# Side-chain changes in an antibody Fv modelled against an FHA domain protein

The starting design was an antibody Fv whose heavy chain supplied most of the contacts with its target, an FHA domain protein from Actinomycetaceae. Structures and binding outcomes alike were computed, and none was measured. Residues are numbered sequentially along each chain.

Target: MPVVRLVFDDGVSRDLSGTLVVGRNPSVDPAHRGAELMPIADRQKSVSKTHAALTATPQGLLVEDLRSTNGTVVISADGNPVPVAPGFPIWATDGASVLFGGRRVKVVIR

Starting design: VH: QVQLVQSGAEVKKPGSSVKVSCKASGGSFSVYGISWVRQAPGQGLEWMGGIIRILDTINYAQKFQGRVTITADESTSTAYMELSSLRSEDTAVYYCARDNIFRLAFDFWGQGTLVTVSS VL: DIQMTQSPSSLSASVGDRVTITCRASQSISYGLNWYQQKPGKAPKLLIYAASILQSGVPSRFSGSGSGTDFTLTISSLQPEDFATYYCQQVGLKSTTFGQGTKVEIK

Predicted structure:
């Protein structure tokens, strides 16, 4: 099974095997009850309290926008931006980046 | 409230350069991009180039490559567009616009800066 | 670069008419397709992004549709304040392109 590693723009990295809910002060999302909640610093006041769900799957990272104020975008490895509409998750594959407000995470799949 | 305020109108001679400023307020300057769009009298909108700081990218329209320089100053939340080797055809209103990468759209626009190039 | 061609270049219509403006791309669009309104002496205003999504504060009489190479802006019941020029825009990886504009005149 591939290992999904998330490398945040502050240098923090972690492996992910399930679902991570990120935000300024995230709470349990009904669609992702078993998810780990990960608070992230929001110096630019651009990240929603409960912003996005990031799920490790065999196909890569599945990215879902949880109705954030500023939105979520996946930047493919070739630099192509794909906005993530609420309710319509998008794949992020090896070398992609995910932006949630002013915060960025790089996806590494091994 | 997002606002983009541009520098004032300019009258320039052919062969000179112009530098237009665009100060952003009420939003996160480093998260969104700034694009420059001009409009000659009676003509349509023409994209010149843009800068997206969070992506560390600057792109220029082919037509303006070599004549336009786009920069930004984070400390003042201000973007700049410099157009060199001015000609009479460069007479236009120059707009800055916020490039919202989450919508792939220009959602806020400056008031425009009239640049007149005449001898 | 992708060319964006609008039709018609101008039109005249009465208050209450349904107005349709089309935008055709020279090749299939894989990024954003947007519509802007511009009144004389004013900056453009975003109406629709992602082909069909209304920007906040835009009246519901405006709608967008289309995919691939063919896109449409519709004003379901033209109002006096809709006298303006309308532009489509394609947003690409390294560039963006506007259509040439459609001037809507109210009779």
């Amino acid at each position: 099974m591939p290992v999904v590693r998330l490398v945040f723009d502050d240098g923090v990295s972690r492996d992910l095997s399930g679902t991570l809910v990120v935000g300024r002060n995230p709470s349990v999302d009904p669609a992702h009850r078993g998810a780990e909640l990960m608070p992230i610093a929001d110096r630019q006041k651009s990240v929603s309290k409960t912003h996005a769900a990031l799920t490790a799957t065999p196909q890569g990272l599945l990215v879902e926008d949880l109705r954030s104020t500023n939105g979520t975008v996946v930047i493919s490895a070739d630099g192509n931006p794909v906005p993530v509409a609420p309710g319509f998750p998008i794949w992020a594959t090896d070398g992609a980046s995910v932006l949630f407000g002013g915060r960025r995470v790089k996806v590494v799949i091994r | 409230q997002v606002q983009l305020v541009q520098s004032g109108a300019e009258v320039k001679k052919p062969g000179s350069s112009v530098k237009v400023s665009c100060k952003a307020s009420g939003g996160s300057f480093s998260v969104y991009g700034i694009s420059w769009v001009r409009q000659a009298p009676g003509q349509g909108l023409e994209w010149m180039g843009g800068i997206i700081r969070i992506l560390d990218t600057i792109n220029y329209a082919q037509k303006f490559q070599g004549r336009v320089t786009i920069t930004a100053d984070e400390s003042t939340s201000t973007a700049y567009m410099e157009l060199s080797s001015l000609r009479s055809e460069d007479t236009a209103v120059y707009y800055c616009a916020r490039d919202n990468i989450f919508r792939l759209a220009f959602d806020f626009w400056g008031q425009g800066t009239l640049v007149t190039v005449s001898s | 670069d992708i060319q964006m061609t609008q039709s018609p270049s101008s039109l005249s219509a009465s208050v209450g008419d349904r107005v349709t403006i089309t935008c055709r791309a020279s090749q299939s669009i894989s990024y954003g397709l947007n519509w802007y309104q511009q009144k004389p002496g004013k900056a453009p205003k975003l109406l629709i992004y992602a082909a069909s999504i209304l920007q906040s504060g835009v009246p519901s009489r405006f709608s967008g549709s289309g995919s691939g190479t063919d896109f449409t802006l519709t004003i379901s019941s033209l109002q006096p304040e809709d006298f303006a020029t309308y532009y489509c825009q394609q947003v690409g990886l390294k560039s963006t392109t506007f259509g040439q504009g459609t001037k809507v005149e109210i009779k």

In CDR-H3, heavy Phe102 lay against target Asn70, Gly71, Thr72, Val73, Leu99 and Gly101, while heavy Leu104 rested on target Pro81 and Pro83. In CDR-H1, heavy Ser30 and Tyr32 hydrogen-bonded to target Gln44 and Asn70, respectively, and heavy Val31 touched target Gln44 and Gly102. Heavy Ile54 in CDR-H2 met target Leu99 and Gly102, and light Leu93 in CDR-L3 lay along target Gly79–Pro81.

Each variant was made from, and compared with, the best design so far, called the parent sequence.

## 1. Heavy Val31→Ile

Heavy Val31→Ile was predicted to leave binding about unchanged. Isoleucine kept valine's contacts with target Gln44 and Gly102 and also reached Gly101. The extra methylene apparently fitted with little benefit, and the change was not retained.

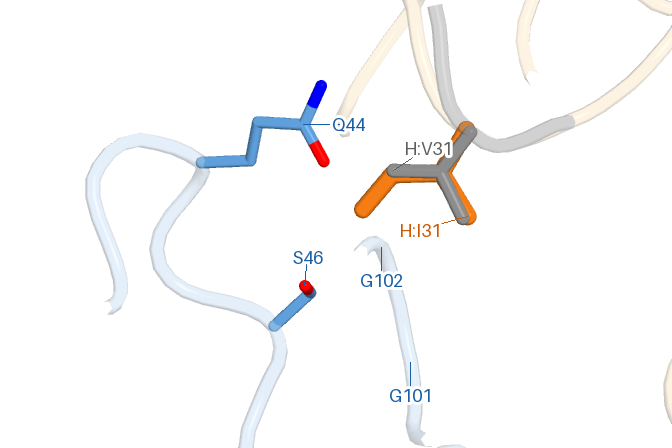
Heavy Val31→Ile near target Gln44, Ser46, Gly101 and Gly102, with the old side chain gray, the new one orange and target residues blue. The close-ups each come from a single predicted structure, whose polar contacts are dashed; the text counts only contacts that most of the models share.

## 2. Heavy Leu55→Trp

With heavy Leu55→Trp, the modelled complex seemed far more loosely bound. Leucine had only grazed target Ile75 and Leu99, and the variant could not be placed reliably. The rigid indole may have been too bulky here, and leucine stayed.

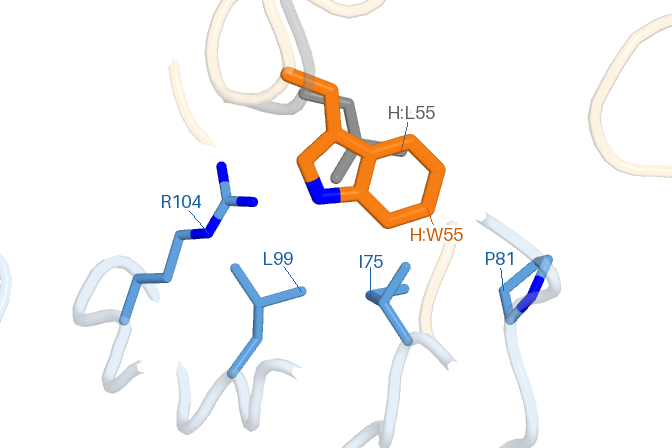
Heavy Leu55→Trp, overlaid on the parent's pose, near target Ile75, Pro81, Leu99 and Arg104.

## 3. Heavy Ile58→Thr

The heavy Ile58→Thr variant was a better predicted binder and became the parent sequence. Neither side chain at this CDR-H2 position consistently touched the target, so contacts did not explain the gain.

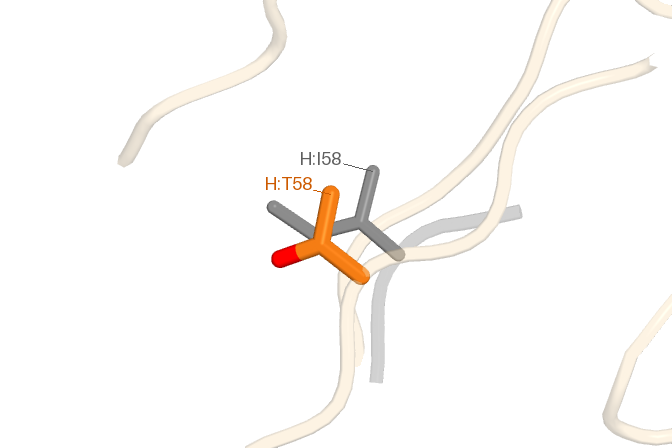
Heavy Ile58→Thr, with no target residue close enough to draw.

## 4. Light Val91→Leu

Predicted affinity rose with light Val91→Leu, which was carried forward. Neither residue made a lasting target contact, but light Tyr31 shifted from target Pro83 to Pro81. The CDR-L3 change may have acted indirectly, by adjusting neighbouring loops.

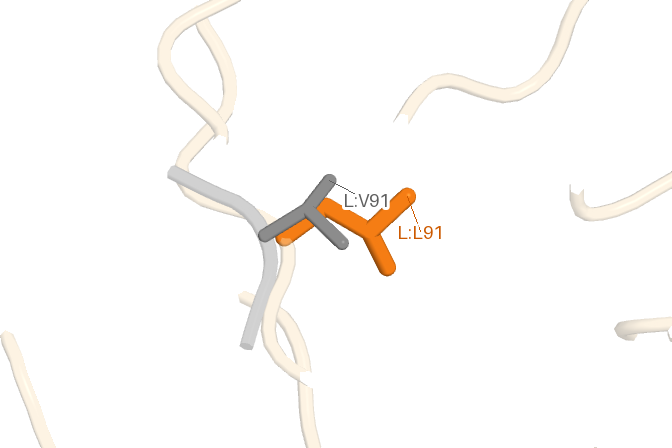
Light Val91→Leu, with no target residue within drawing range.

## 5. Heavy Leu55→Tyr

Heavy Leu55→Tyr was predicted to make a much poorer binder and was discarded. Leucine now sat against target Ile75, whereas tyrosine gave no dependable binding arrangement. Together with the tryptophan result, this suggested that the site suited an aliphatic side chain better than a large ring.

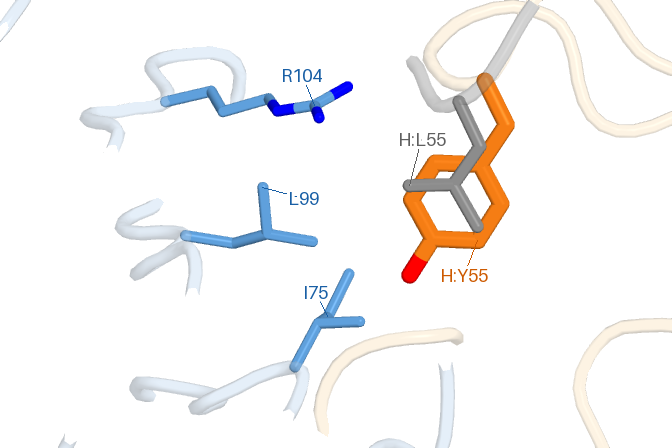
Heavy Leu55→Tyr near target Ile75, Leu99 and Arg104.

## 6. Heavy Ile101→Asn

With heavy Ile101→Asn, the computed complex seemed much looser, and isoleucine was kept. It had merely brushed target Val73 and Leu99, yet the variant's placement became uncertain. A polar amide may have suited this nonpolar patch poorly or disturbed CDR-H3.

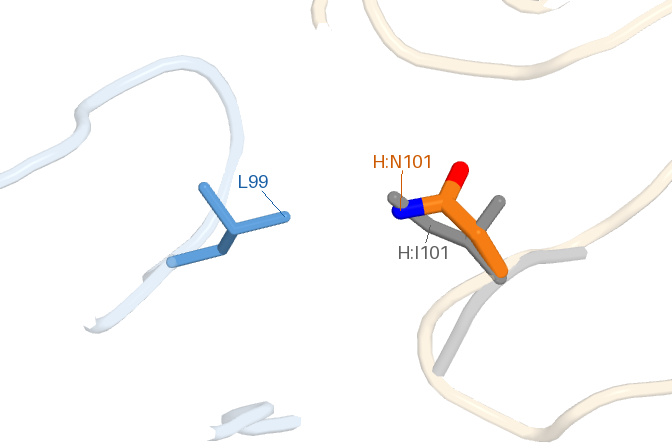
Heavy Ile101→Asn beside target Leu99.

## 7. Heavy Tyr32→Phe

The heavy Tyr32→Phe variant was expected to bind better and replaced the parent sequence. Removing the hydroxyl exchanged a hydrogen bond to target Asn70 for packing against that residue, and heavy Ser28 gained a hydrogen bond to the backbone of target Lys45. The ring alone may have let CDR-H1 settle more favourably.

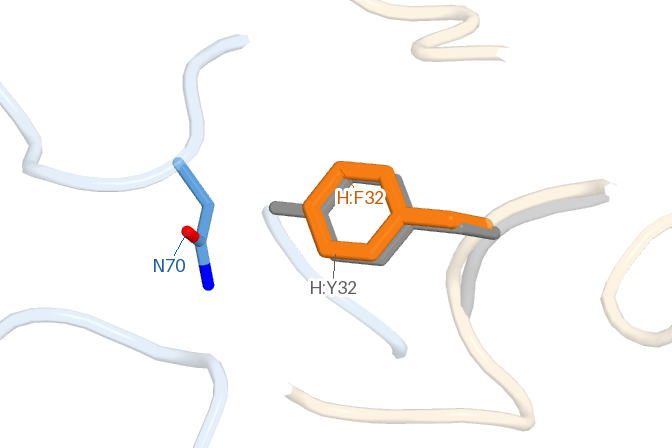
Heavy Tyr32→Phe beside target Asn70.

## 8. Heavy Ser28→Glu/Phe32→Ile/Leu104→Lys

Predicted affinity sank steeply with heavy Ser28→Glu/Phe32→Ile/Leu104→Lys, and the set was dropped. The original residues had engaged the target's Lys45 backbone, Asn70 and the Pro81/Pro83 pair, respectively, but the variant had no trustworthy placement. Introducing charge against the prolines was one plausible cost, although no change was isolated.

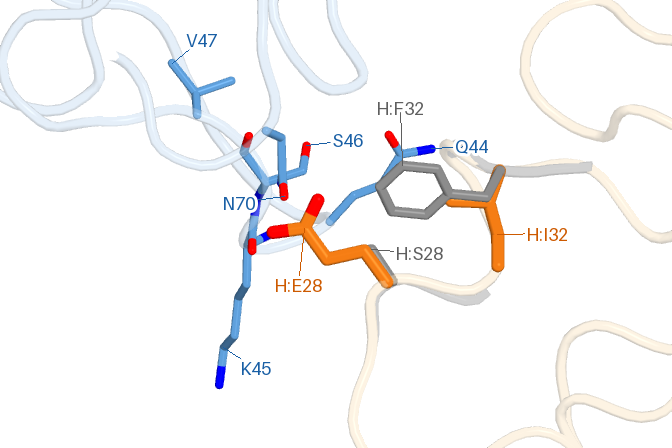
Heavy Ser28→Glu/Phe32→Ile, overlaid on the parent's pose, near target Gln44–Val47 and Asn70.

## 9. Heavy Asp99→Leu

Heavy Asp99→Leu left predicted binding about level and was not adopted. Neither residue at this CDR-H3 position held a target contact. Heavy Ile101 gained packing on target Leu99, while heavy Ser28 and Phe32 lost their contacts with target Lys45 and Asn70, effects that may have cancelled.

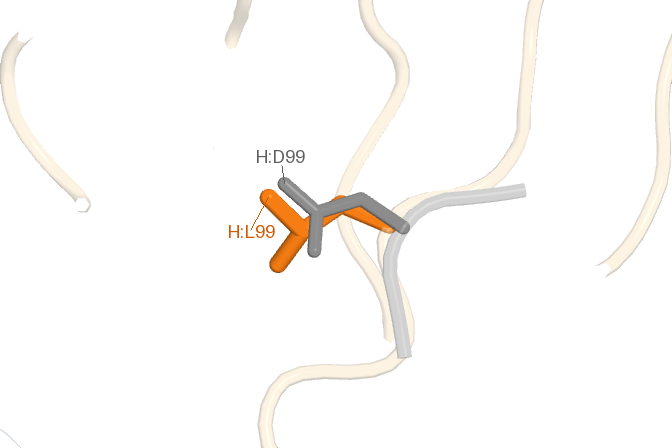
Heavy Asp99→Leu, with no target residue near enough to show.

## 10. Heavy Phe32→Thr

With heavy Phe32→Thr, the modelled complex seemed more loosely bound, so phenylalanine remained. Threonine lost the packing on target Asn70, and heavy Ser28 lost its bond to the target Lys45 backbone. The short side chain probably could not span the gap that the ring had filled.

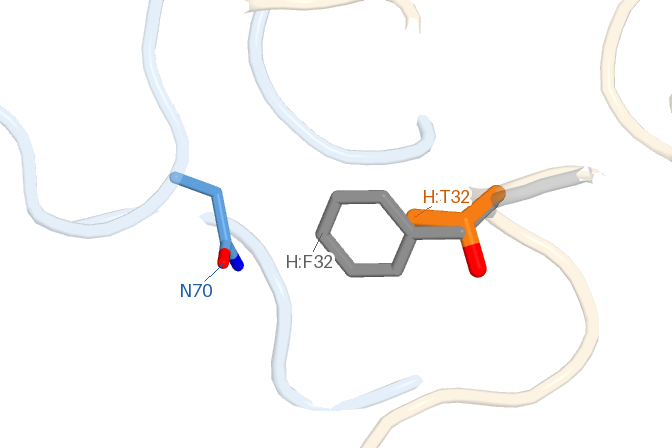
Heavy Phe32→Thr near target Asn70.

## 11. Heavy Ser30→Gly/Ile54→Thr and light Leu93→Met

The heavy Ser30→Gly/Ile54→Thr and light Leu93→Met variant was a worse predicted binder and was set aside. Glycine could not keep serine's hydrogen bond to target Gln44. Threonine only skimmed target Gly102 and Arg104, whereas isoleucine had packed against target Leu99 and Gly102 and bonded through its backbone to Arg104. Methionine kept target Pro81 but lost Ile75. Any of these losses could have contributed.

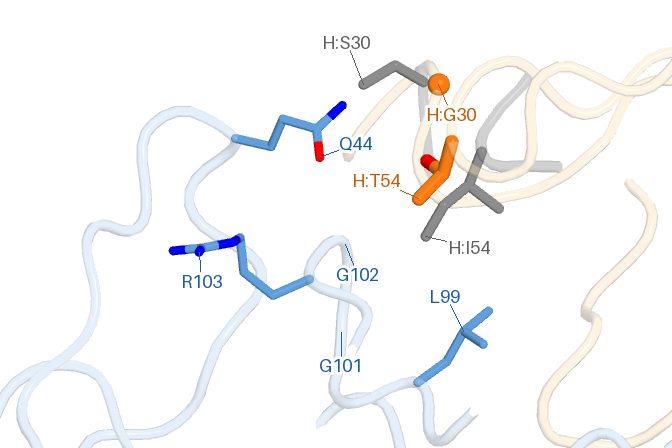
Heavy Ser30→Gly/Ile54→Thr near target Gln44, Leu99, Gly101, Gly102 and Arg103.

## 12. Heavy Val31→Ile/Ala105→Lys and light Ser30→Lys

Predicted affinity rose with heavy Val31→Ile/Ala105→Lys and light Ser30→Lys, and all were carried forward. Heavy Ile31 retained target Gly101 and Gly102 while exchanging Gln44 for Ser46 and Asn70. Neither lysine, like the residues replaced, touched the target steadily. Heavy Arg103 gained a hydrogen bond to the target Thr69 backbone, while the heavy Ser28 bond to target Lys45 and heavy Phe32 packing on target Asn70 disappeared. Heavy Val31→Ile alone had been neutral in an earlier background, so the credit belonged to the combination.

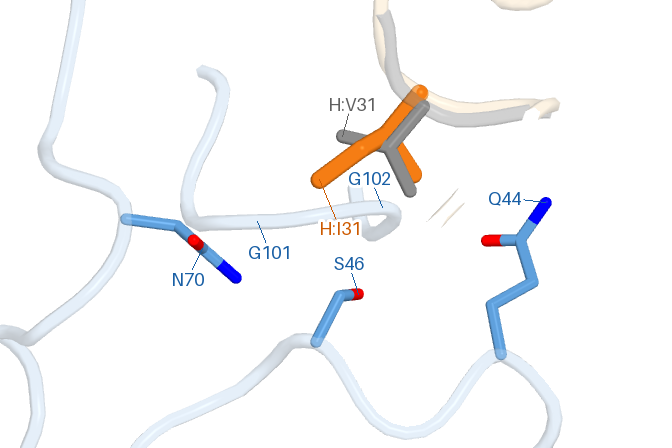
Heavy Val31→Ile near target Gln44, Ser46, Asn70, Gly101 and Gly102.

## 13. Heavy Leu104→Val

Heavy Leu104→Val was predicted to make a far poorer binder and was rejected. Valine still touched target Pro81 and Pro83, but heavy Arg103 lost its bond to the target Thr69 backbone. The shorter, β-branched side chain may have repositioned CDR-H3 in reaching the prolines.

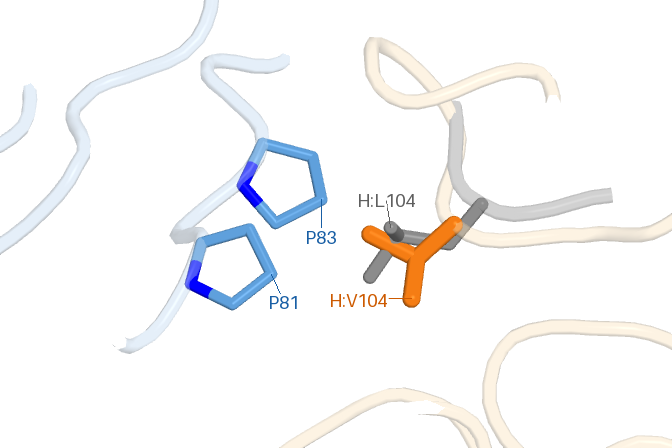
Heavy Leu104→Val against target Pro81 and Pro83.

## 14. Heavy Ile31→Ser/Ile54→Leu and light Leu93→Tyr

With heavy Ile31→Ser/Ile54→Leu and light Leu93→Tyr, the modelled complex seemed far looser, and the parent sequence stood. Serine replaced packing with hydrogen bonds to target Gln44, Ser46 and the Gly102 backbone. Heavy Leu54 kept isoleucine's contacts and added a backbone bond to target Arg104, while tyrosine traded target Ile75 for Pro83.

Heavy Arg103 left target Thr69 for the Ser68 backbone and a salt bridge with target Asp65. Heavy Phe32 regained target Asn70, and heavy Leu104 lost target Pro81. The added polar contacts apparently did not compensate for the altered packing, though no single change could be blamed.

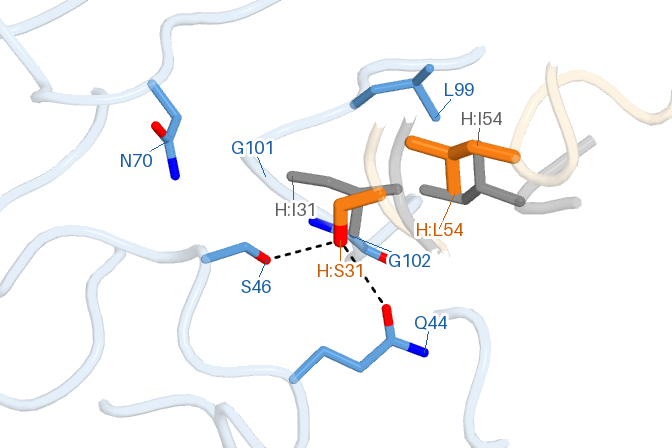
Heavy Ile31→Ser/Ile54→Leu near target Gln44, Ser46, Asn70, Leu99, Gly101 and Gly102.

## 15. Light Leu93→Asp

The light Leu93→Asp variant was a much worse predicted binder and was not kept. Aspartate touched target Asn80 and Pro81 but lost Ile75, and heavy Arg103 again lost its bond to target Thr69. A short carboxylate probably matched this nonpolar surface poorly.

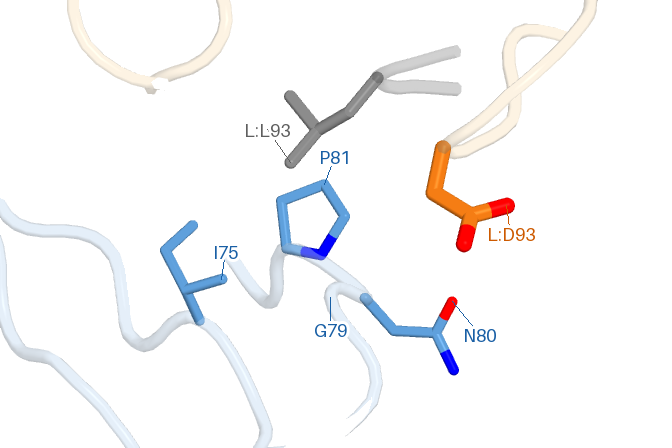
Light Leu93→Asp near target Ile75, Gly79, Asn80 and Pro81.

## 16. Heavy Ser28→Asn/Phe102→Thr/Arg103→Ser

Predicted affinity fell sharply with heavy Ser28→Asn/Phe102→Thr/Arg103→Ser, which was discarded. Heavy Ser28 and Arg103 had bonded to the backbones of target Gln44 and Thr69, respectively, and heavy Phe102 had covered the central patch. No reliable arrangement emerged. Losing the ring was a likely cost, but was not tested alone.

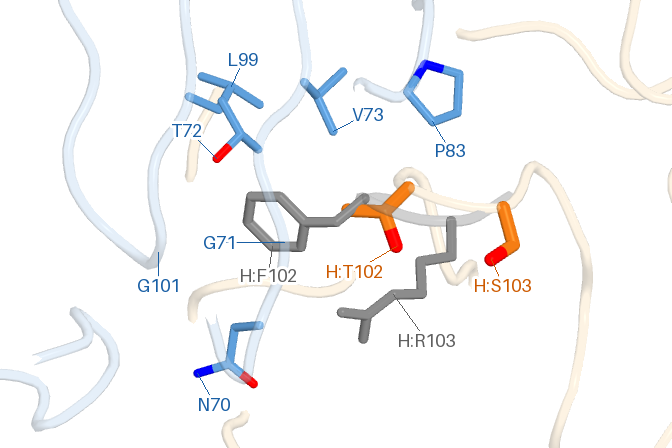
Heavy Phe102→Thr/Arg103→Ser near target Asn70–Val73, Pro83, Leu99 and Gly101.

## 17. Heavy Arg103→Leu

Heavy Arg103→Leu was predicted to weaken binding greatly, so arginine remained. Leucine lost the bond to the target Thr69 backbone and found no stable replacement contact. This loop appeared to favour a long hydrogen-bond donor.

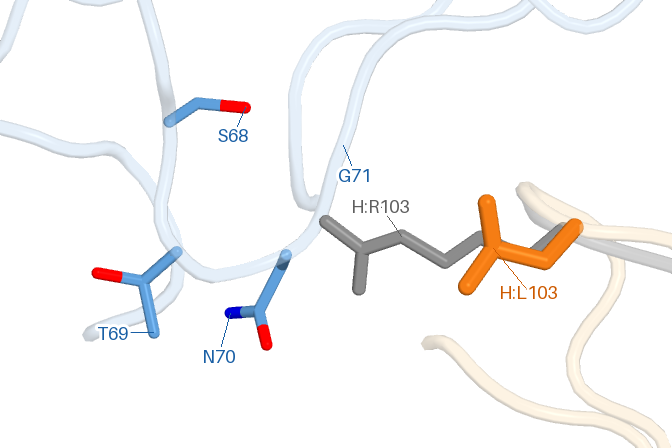
Heavy Arg103→Leu near target Ser68–Gly71.

## 18. Heavy Ile101→Asp/Arg103→Val/Leu104→Tyr

With heavy Ile101→Asp/Arg103→Val/Leu104→Tyr, the computed complex seemed far more loosely bound, and the set was dropped. The original residues had grazed target Val73 and Leu99, bonded to target Thr69 and covered the target prolines, respectively. The variant could not be positioned with confidence, consistent with earlier single changes at each position, although individual effects were inseparable.

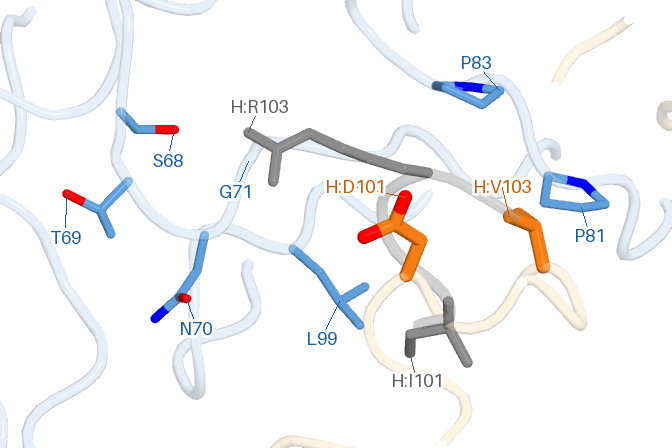
Heavy Ile101→Asp/Arg103→Val, overlaid on the parent's pose, near target Ser68–Gly71, Pro81, Pro83 and Leu99.

## The final design

Variant 12 was the best overall, with a confidently modelled interface and far better predicted binding than the start. It carried heavy Val31→Ile/Tyr32→Phe/Ile58→Thr/Ala105→Lys and light Ser30→Lys/Val91→Leu.

Final design: VH: QVQLVQSGAEVKKPGSSVKVSCKASGGSFSIFGISWVRQAPGQGLEWMGGIIRILDTTNYAQKFQGRVTITADESTSTAYMELSSLRSEDTAVYYCARDNIFRLKFDFWGQGTLVTVSS VL: DIQMTQSPSSLSASVGDRVTITCRASQSIKYGLNWYQQKPGKAPKLLIYAASILQSGVPSRFSGSGSGTDFTLTISSLQPEDFATYYCQQLGLKSTTFGQGTKVEIK

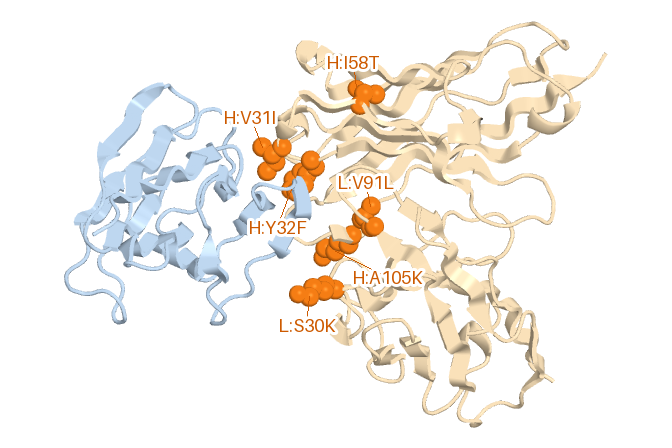
The final complex, with the target pale blue, the binder pale orange and side chains differing from the start as orange spheres.

## What the predictions favoured

The predictions favoured a largely nonpolar interface centred on CDR-H3. Heavy Phe102 covered target Asn70–Val73, Leu99 and Gly101, flanked by a hydrophobic residue at heavy 101, arginine at heavy 103 for the target Thr69 backbone, and leucine at heavy 104 for target Pro81 and Pro83.

Around this core, aliphatic side chains at heavy 31 and 54 met the target's Leu99–Gly102 stretch, leucines at heavy 55 and light 93 met target Ile75, and light Tyr31 lay on target Val82 and Pro83. Serines at heavy 28 and 30 supplied hydrogen bonds to target Gln44. Phenylalanine at heavy 32, threonine at heavy 58 and leucine at light 91 were also favoured, despite lacking steady contacts in the final model.

The changes to avoid, on these predictions, were large aromatics at heavy 55, polar or charged residues at heavy 101, aspartate at light 93, shortening heavy 32 or 104, and removing the arginine at heavy 103.